The target was a DUF6968 domain-containing protein from Hyphomicrobiales.

Target sequence: MVIATRVLKLRGDNAEIPIRIFAPVEAERSWECTFEIGWPQGVQRKRAAGADAVQALEFALRLIGTLLYSSDLHEAGRLMWDQPGRGYGFPVPNTIRDRLIGDDARLL

Starting minibinder sequence: MSMSEEFESVFEEALRALRRRKAEGYTSEVREAAFLLLFLADMYKGASANGGPDKAGEFLLRQVKEVYEKLQ

Modelled complex:
């Protein structure tokens, strides 16, 4: 079940990059939170795990941020939420904070 | 070997593999692996520091092994 969606866009042609977050579910030894990033070349489906649903969700949000900032589209300056250079509104791990741009760097 | 010792051992091997692959060229696949290792390092530390149950440890170990395998 999708519980949240954010749509990023590509600078220039405004192609949409939907990010879908699914409700955390209890697995055998952890909680897992699945998400999808709808890249132009294909959907990337991944999950994070945590000790409870809240931690699994938090870790999933940080993993989304990690994947966005490591992407070719970010490196090319093409990925935007509202405007280019403003960031995407997803948190990242402390080990990646130095890569944040725009509003992400100021507010996260 | 404890789970934390196993994670750290595989993480060190993944770092060595990452360094080798970077020397061959900083491709998008190598960059993603580098960012995932940074993510896993922070998650591993955070899971211990927050005092929550250590249930995520098995997931983190599986994930670092996957990153290592992708770098082979």
């Amino acid at each position: 079940m999708v519980i949240a969606t954010r749509v990023l866009k590509l600078r220039g042609d405004n192609a949409e990059i939907p990010i879908r977050i699914f409700a955390p579910v209890e697995a055998e030894r952890s909680w897992e939170c699945t998400f999808e990033i709808g890249w132009p070349q294909g959907v990337q489906r991944k999950r994070a795990a945590g000790a409870d649903a809240v931690q699994a969700l938090e870790f999933a949000l940080r993993l989304i941020g990690t994947l966005l900032y490591s992407s070719d589209l970010h490196e090319a300056g093409r990925l935007m939420w509202d405007q280019p250079g403003r960031g995407y509104g997803f948190p990242v791990p402390n080990t990646i904070r130095d890569r944040l741009i725009g509003d992400d760097a100021r507010l996260l | 070997m404890s789970m934390s010792e196993e994670f750290e051992s595989v993480f060190e091997e993944a770092l060595r593999a990452l360094r080798r692959r970077k020397a061959e060229g900083y491709t998008s696949e190598v960059r993603e692996a580098a960012f995932l290792l940074l993510f896993l390092a922070d998650m591993y530390k955070g899971a211990s520091a927050n005092g929550g149950p250590d249930k995520a440890g098995e997931f983190l170990l599986r994930q670092v092994k996957e990153v290592y395998e992708k770098l082979q």

All structures and binding changes described here were computed, and none was measured.

## Step 1: Leu38→Asn/Asp42→Ser

On binder helix 2, Leu38 lay against target Thr95 and Ile96, while Asp42 touched target Pro93 and hydrogen-bonded to the Asn94 backbone. Changing them to asparagine and serine ranked lower than the start, which was retained. No reliable pose emerged, so a weaker hold on this target loop is only a possible explanation.

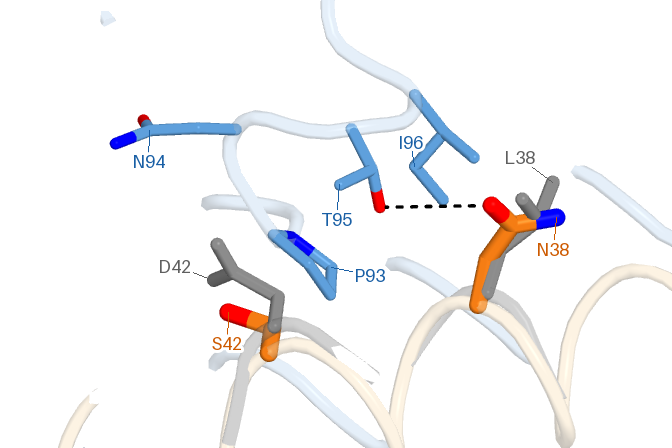
Leu38→Asn/Asp42→Ser beside target Pro93 to Ile96, with old side chains in gray, new ones in orange and target residues in blue. In every panel, a dashed line is a polar contact in that particular model; a bond that most other predictions lack is treated as absent in the text.

## Step 2: Ser28→His/Asp42→Ile

Binder Ser28, which only grazed target Asp72, was replaced along with the loop-binding Asp42. The predicted effect was strongly negative, and the pair was dropped. The pose was again uncertain. Isoleucine cannot reproduce aspartate's side-chain hydrogen bonding, which may have mattered, but neither substitution was tested alone.

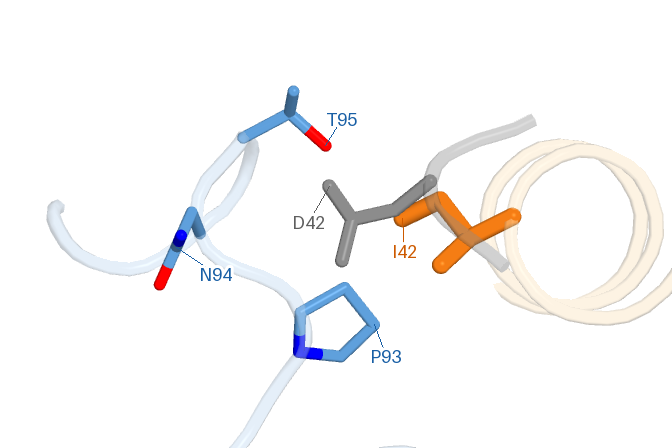
Asp42→Ile near target Pro93, Asn94 and Thr95.

## Step 3: Ser28→Gln/Phe59→Val

Binder Ser28 became glutamine, and Phe59, which reached from helix 3 to target strand residues Arg47 to Ala49, became valine. The pair was predicted to be tolerated but was not kept. Gln28 hydrogen-bonded to the target backbone at Ser70 and Asp72, while Val59 touched only target Ala49. A gain may have offset a loss, or both may have mattered little.

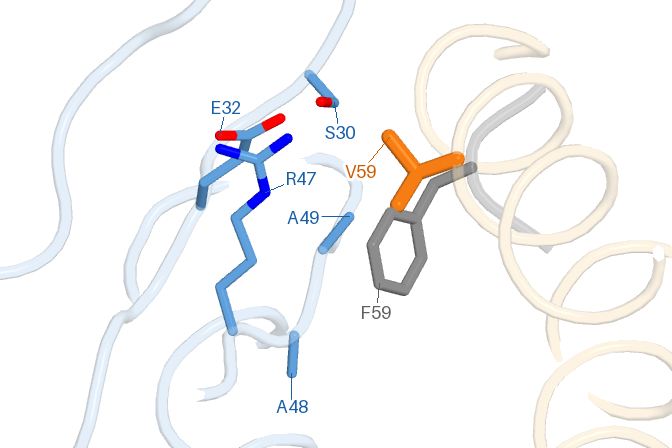
Phe59→Val with target Ser30, Glu32 and Arg47 to Ala49.

## Step 4: Ser28→Lys/Arg31→Tyr

Here binder Ser28 changed together with Arg31, which formed a salt bridge with target Asp72, touched Glu75 and hydrogen-bonded to the Ser70 backbone. The variant underperformed the start in silico. It adopted a different pose, with Lys28 bonding to the target's Ser70 backbone and Tyr31 to its Arg99 and Tyr69 backbone. These contacts apparently did not make up for the original arrangement.

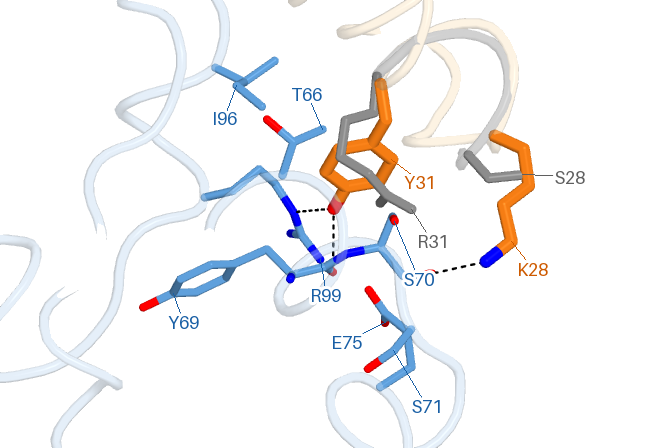
Ser28→Lys/Arg31→Tyr near target Tyr69, Ser70 and Arg99, with the old binder overlaid on the new pose.

## Step 5: Phe39→Tyr

Binder Phe39, in the middle of helix 2, sat among target Arg62, Leu63 and Pro93. Tyrosine ranked higher and was carried forward. The ring kept those neighbors and gained a hydrogen bond to the backbone of target Phe59, suggesting that the hydroxyl added a polar anchor without sacrificing packing.

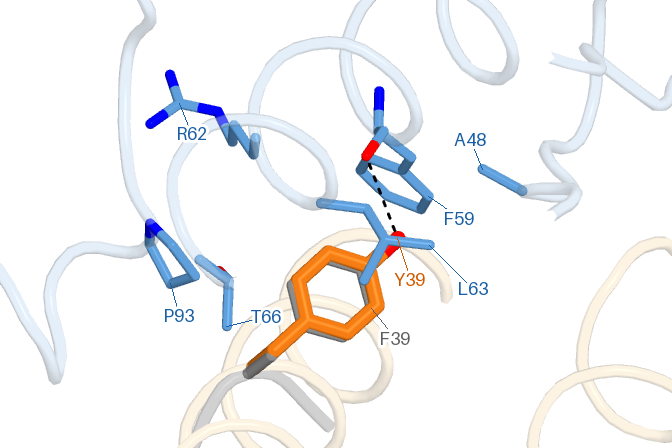
Phe39→Tyr among target Phe59, Arg62, Leu63, Thr66 and Pro93.

## Step 6: Gly46→Ile

Further along helix 2, binder Gly46 made only marginal contact with target Gln55. Isoleucine was predicted to be advantageous and joined Tyr39 in the best design so far. Its side chain rested on target Phe59, probably covering aromatic surface that glycine left exposed. Replacing a flexible glycine may also have steadied the helix.

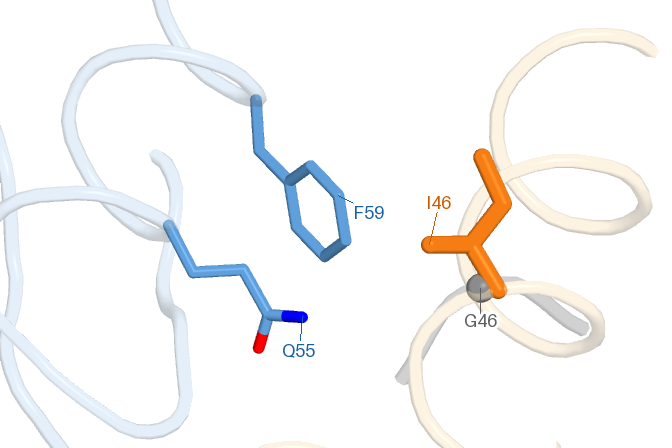
Gly46→Ile beside target Gln55 and Phe59.

## Step 7: Met43→Trp/Lys55→Gln

Binder Met43 nestled against target Phe59, Arg62 and Pro93, and binder Lys55 touched target Ser30 and Ala51. The double substitution ranked lower and was discarded. Trp43 met target Ala49 and Phe59 but left Arg62 and Pro93, while Gln55 hardly reached the target. Binder Asp42 traded its contacts with target Asn94 for a salt bridge to target Arg62. The bulky indole may have disturbed the local fit, though its effect was not isolated.

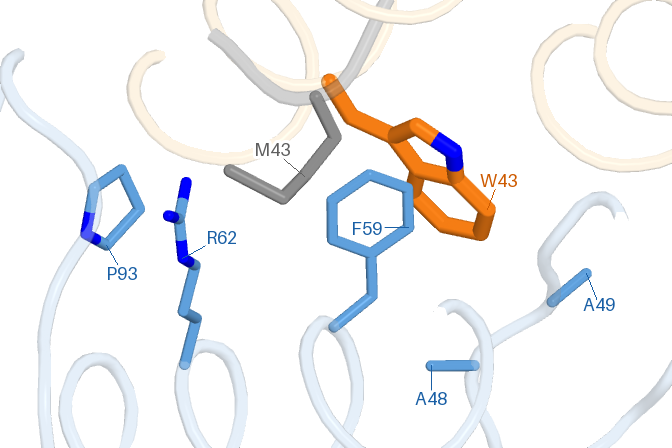
Met43→Trp with target Ala48, Ala49, Phe59, Arg62 and Pro93.

## Step 8: Phe35→Val

Binder Phe35 occupied a patch formed by target Thr66, Tyr69, Ser70, Ile96 and Arg99. Valine was predicted to be highly damaging, so phenylalanine stayed. The smaller side chain no longer reached Tyr69 or Arg99, and binder Tyr39 lost contact with target Thr66. Spanning this patch seems to require a broad side chain.

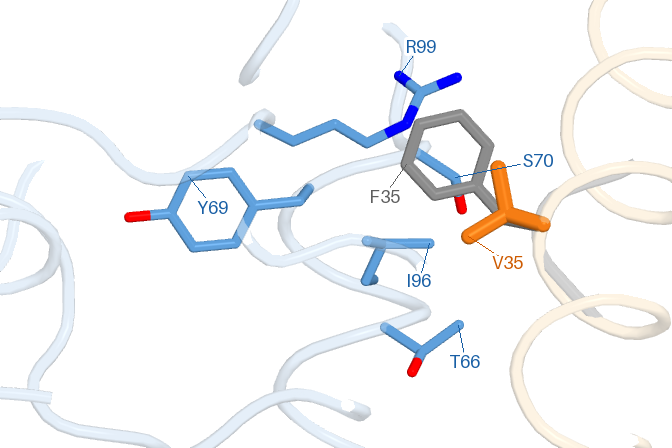
Phe35→Val against target Thr66, Tyr69, Ser70, Ile96 and Arg99.

## Step 9: Gly51→Val/Phe59→Ile

Binder Gly51, at the end of helix 2, had no lasting target contact, while binder Phe59 lay along target Arg47 to Ala49. With valine and isoleucine there, the variant far outperformed the best design so far in silico, and both were kept. Val51 touched target Ala51, and Ile59 covered target Ser30 and Ala49 to Ala51. Binder Lys55 also gained a hydrogen bond to the backbone of target Arg29.

Added nonpolar packing over these small target residues plausibly outweighed two drawbacks: binder Ala56 left target Gly50, and binder Arg62 approached the similarly charged target Arg47.

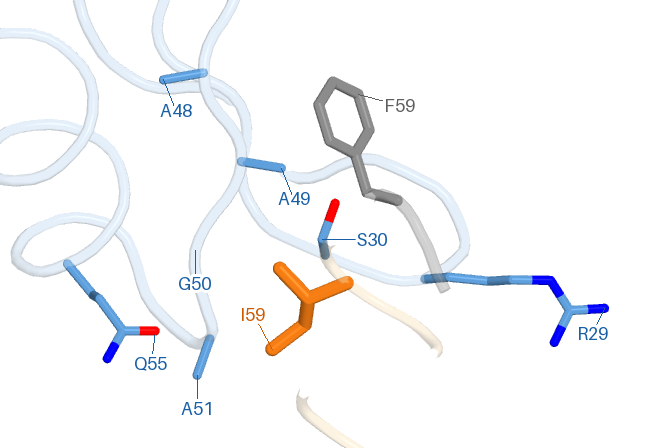
Phe59→Ile near target Arg29, Ser30 and Ala48 to Ala51.

## Step 10: Lys55→Glu

This substitution reversed the charge of binder Lys55, now bonded to the backbone of target Arg29. The predicted effect was neutral, and lysine remained. Glu55 made no persistent target contact, so that hydrogen bond probably contributed little.

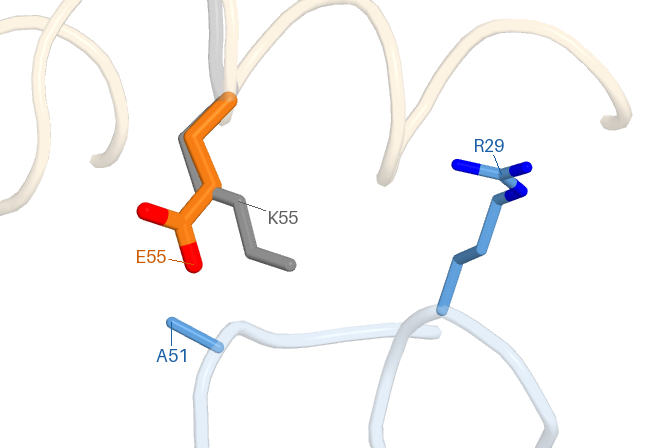
Lys55→Glu with target Arg29 and Ala51.

## Step 11: Leu15→Lys

Binder Leu15 sat on helix 1, away from the target. Lysine ranked about level with it and was not adopted. It also stayed clear of the interface, the likely reason that little changed.

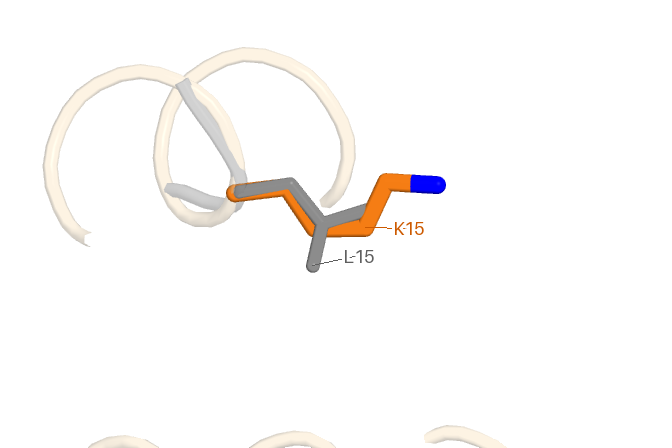
Leu15→Lys, with no target residue close enough to show.

## Step 12: Glu32→Asp/Tyr39→Gln

Binder Glu32 leaned on target Leu67, and Tyr39 was surrounded by target Phe59, Arg62, Leu63, Thr66 and Pro93. Replacing both ranked far lower, and neither substitution was kept. Asp32 lost Leu67 and merely brushed target Ser70. Gln39 hydrogen-bonded to Thr66 but gave up the contacts with Phe59 and Arg62. Reduced packing at either position could explain the drop.

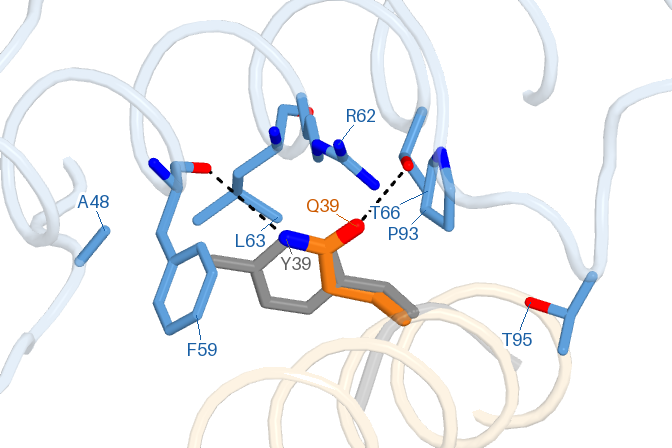
Tyr39→Gln among target Phe59, Arg62, Leu63, Thr66 and Pro93.

## Step 13: Leu38→Tyr/Met43→Trp

Aromatic residues replaced binder Leu38, next to target Thr95 and Ile96, and Met43, next to target Phe59, Arg62 and Pro93. The variant underperformed badly in silico and was set aside. Tyr38 kept its backbone hydrogen bond to Thr95 but packed against Ile96 alone, and Trp43 touched only Phe59. Binder Tyr39 and Ile46 both lost their packing against target Phe59. The larger rings may have held the helix away from the target.

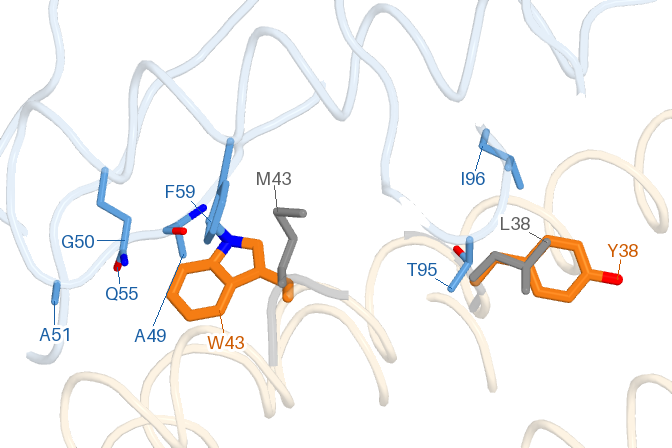
Leu38→Tyr/Met43→Trp near target Ala49, Phe59, Thr95 and Ile96.

## Step 14: Ser9→Ala/Lys65→Tyr

Neither Ser9 on binder helix 1 nor Lys65 on helix 3 had a consistent partner on the target. Their replacement left the ranking essentially unchanged and was not carried forward. Ala9 and Tyr65 found no steady partner either, which fits that result.

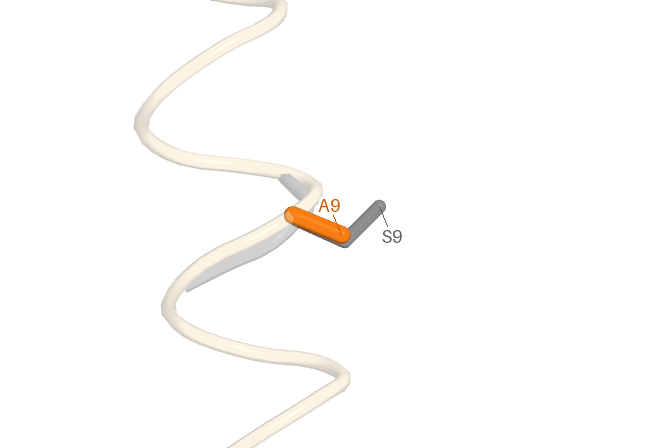
Ser9→Ala, with no target residue within drawing range.

## Step 15: Arg31→Pro

Binder Arg31, the partner of target Ser70, Asp72 and Glu75, was now changed on its own. The predicted effect was negative, so arginine stayed. Pro31 only skimmed Ser70, with the salt bridge and hydrogen bond gone. Those losses probably contributed, as may proline's tendency to distort helices.

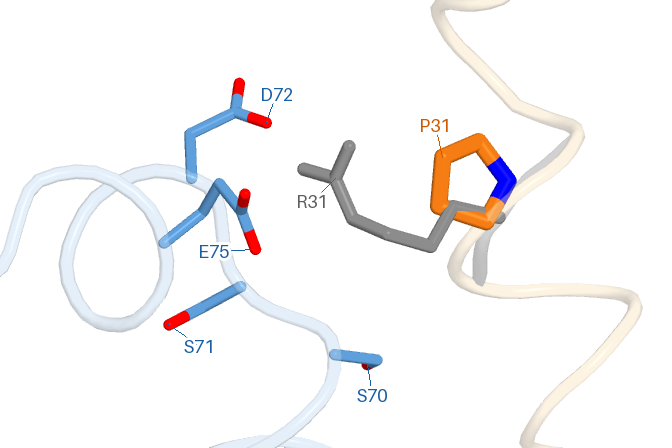
Arg31→Pro beside target Ser70, Ser71, Asp72 and Glu75.

## Step 16: Ile59→Phe

Binder Ile59, lying over target Ser30 and Ala49 to Ala51, was returned to phenylalanine. The reversal was predicted to be tolerated, though isoleucine was retained. The ring touched the same residues, while binder Lys55 lost its bond to target Arg29. This points to Val51, which was still present, as the main source of the gain in step 9.

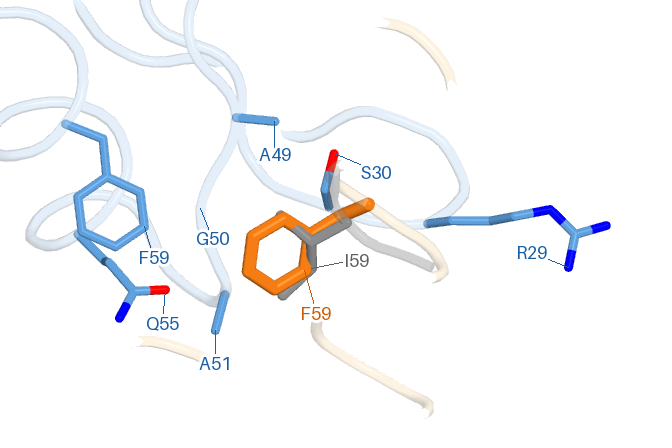
Ile59→Phe with target Arg29, Ser30 and Ala49 to Ala51.

## Step 17: Ser4→Ala

Binder Ser4, early in helix 1, did not engage the target. Alanine performed about equally in silico and was not kept. It presumably lay too far from the interface to matter.

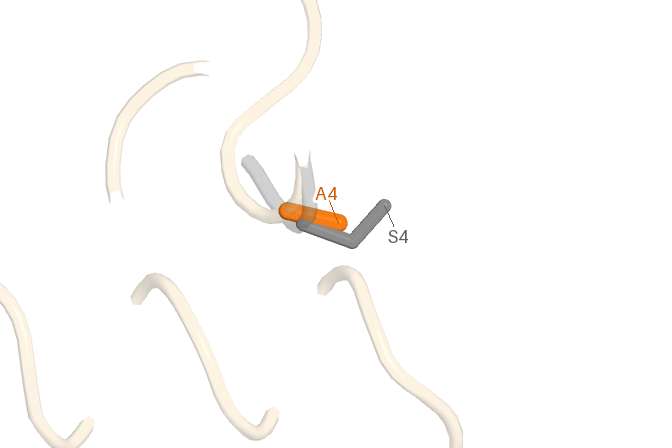
Ser4→Ala, with no target residue nearby to draw.

## Step 18: Leu38→Lys

Binder Leu38 rested on target Thr95 and Ile96, with a hydrogen bond from its own backbone to Thr95. Lysine ranked about the same, and leucine stayed. All those contacts survived, probably because lysine's long aliphatic stem can stand in for leucine while its charged tip reaches solvent.

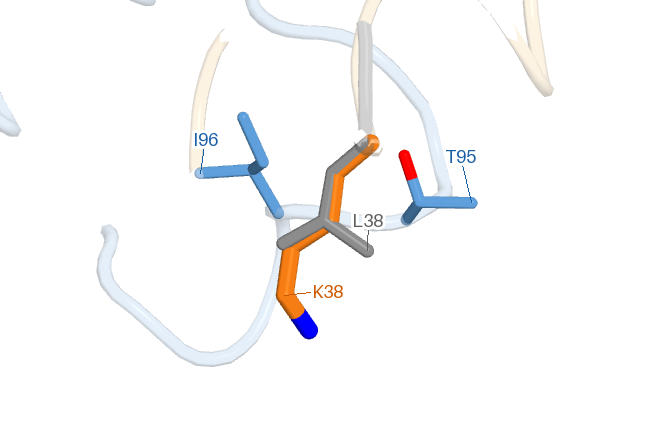
Leu38→Lys against target Thr95 and Ile96.

## Final design

The best design overall carried Phe39→Tyr/Gly46→Ile/Gly51→Val/Phe59→Ile. It ranked far higher than the start, and its interface was predicted with confidence.

Final sequence: MSMSEEFESVFEEALRALRRRKAEGYTSEVREAAFLLLYLADMYKIASANVGPDKAGEILLRQVKEVYEKLQ

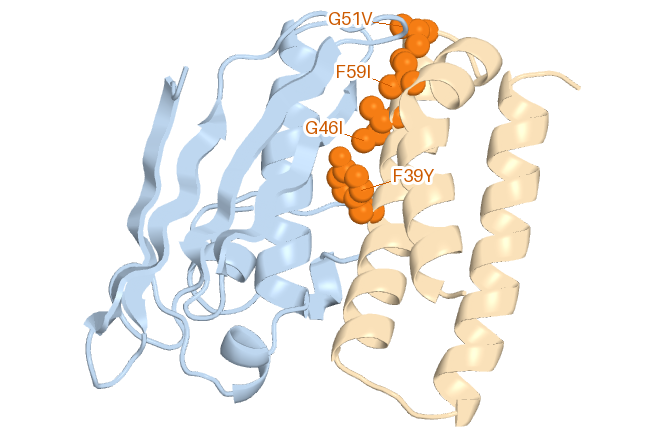
The final complex, with the target in pale blue, the binder in pale orange and side chains that differ from the start as orange spheres.

## What the predictions favor

Binder helix 2 carried most of the modelled interface. The predictions favor a broad aromatic residue at binder position 35, and tyrosine at 39 to combine packing with a hydrogen bond to the target backbone. They also favor branched nonpolar residues over glycine at 46 and 51, facing target Phe59 and Ala51. Binder Arg31 appears worth keeping opposite target Asp72. So do binder Glu32, Asp42 and the flexible Met43, although these were changed only in pairs.

There was latitude at binder position 38 (leucine or lysine), 55 (lysine or glutamate) and 59 (isoleucine, phenylalanine and perhaps valine), and at the sites tested outside the interface. The predictions argue against shrinking Phe35 or placing proline at 31. Less directly, they disfavor removing the ring at 39 and crowding position 43 with tryptophan.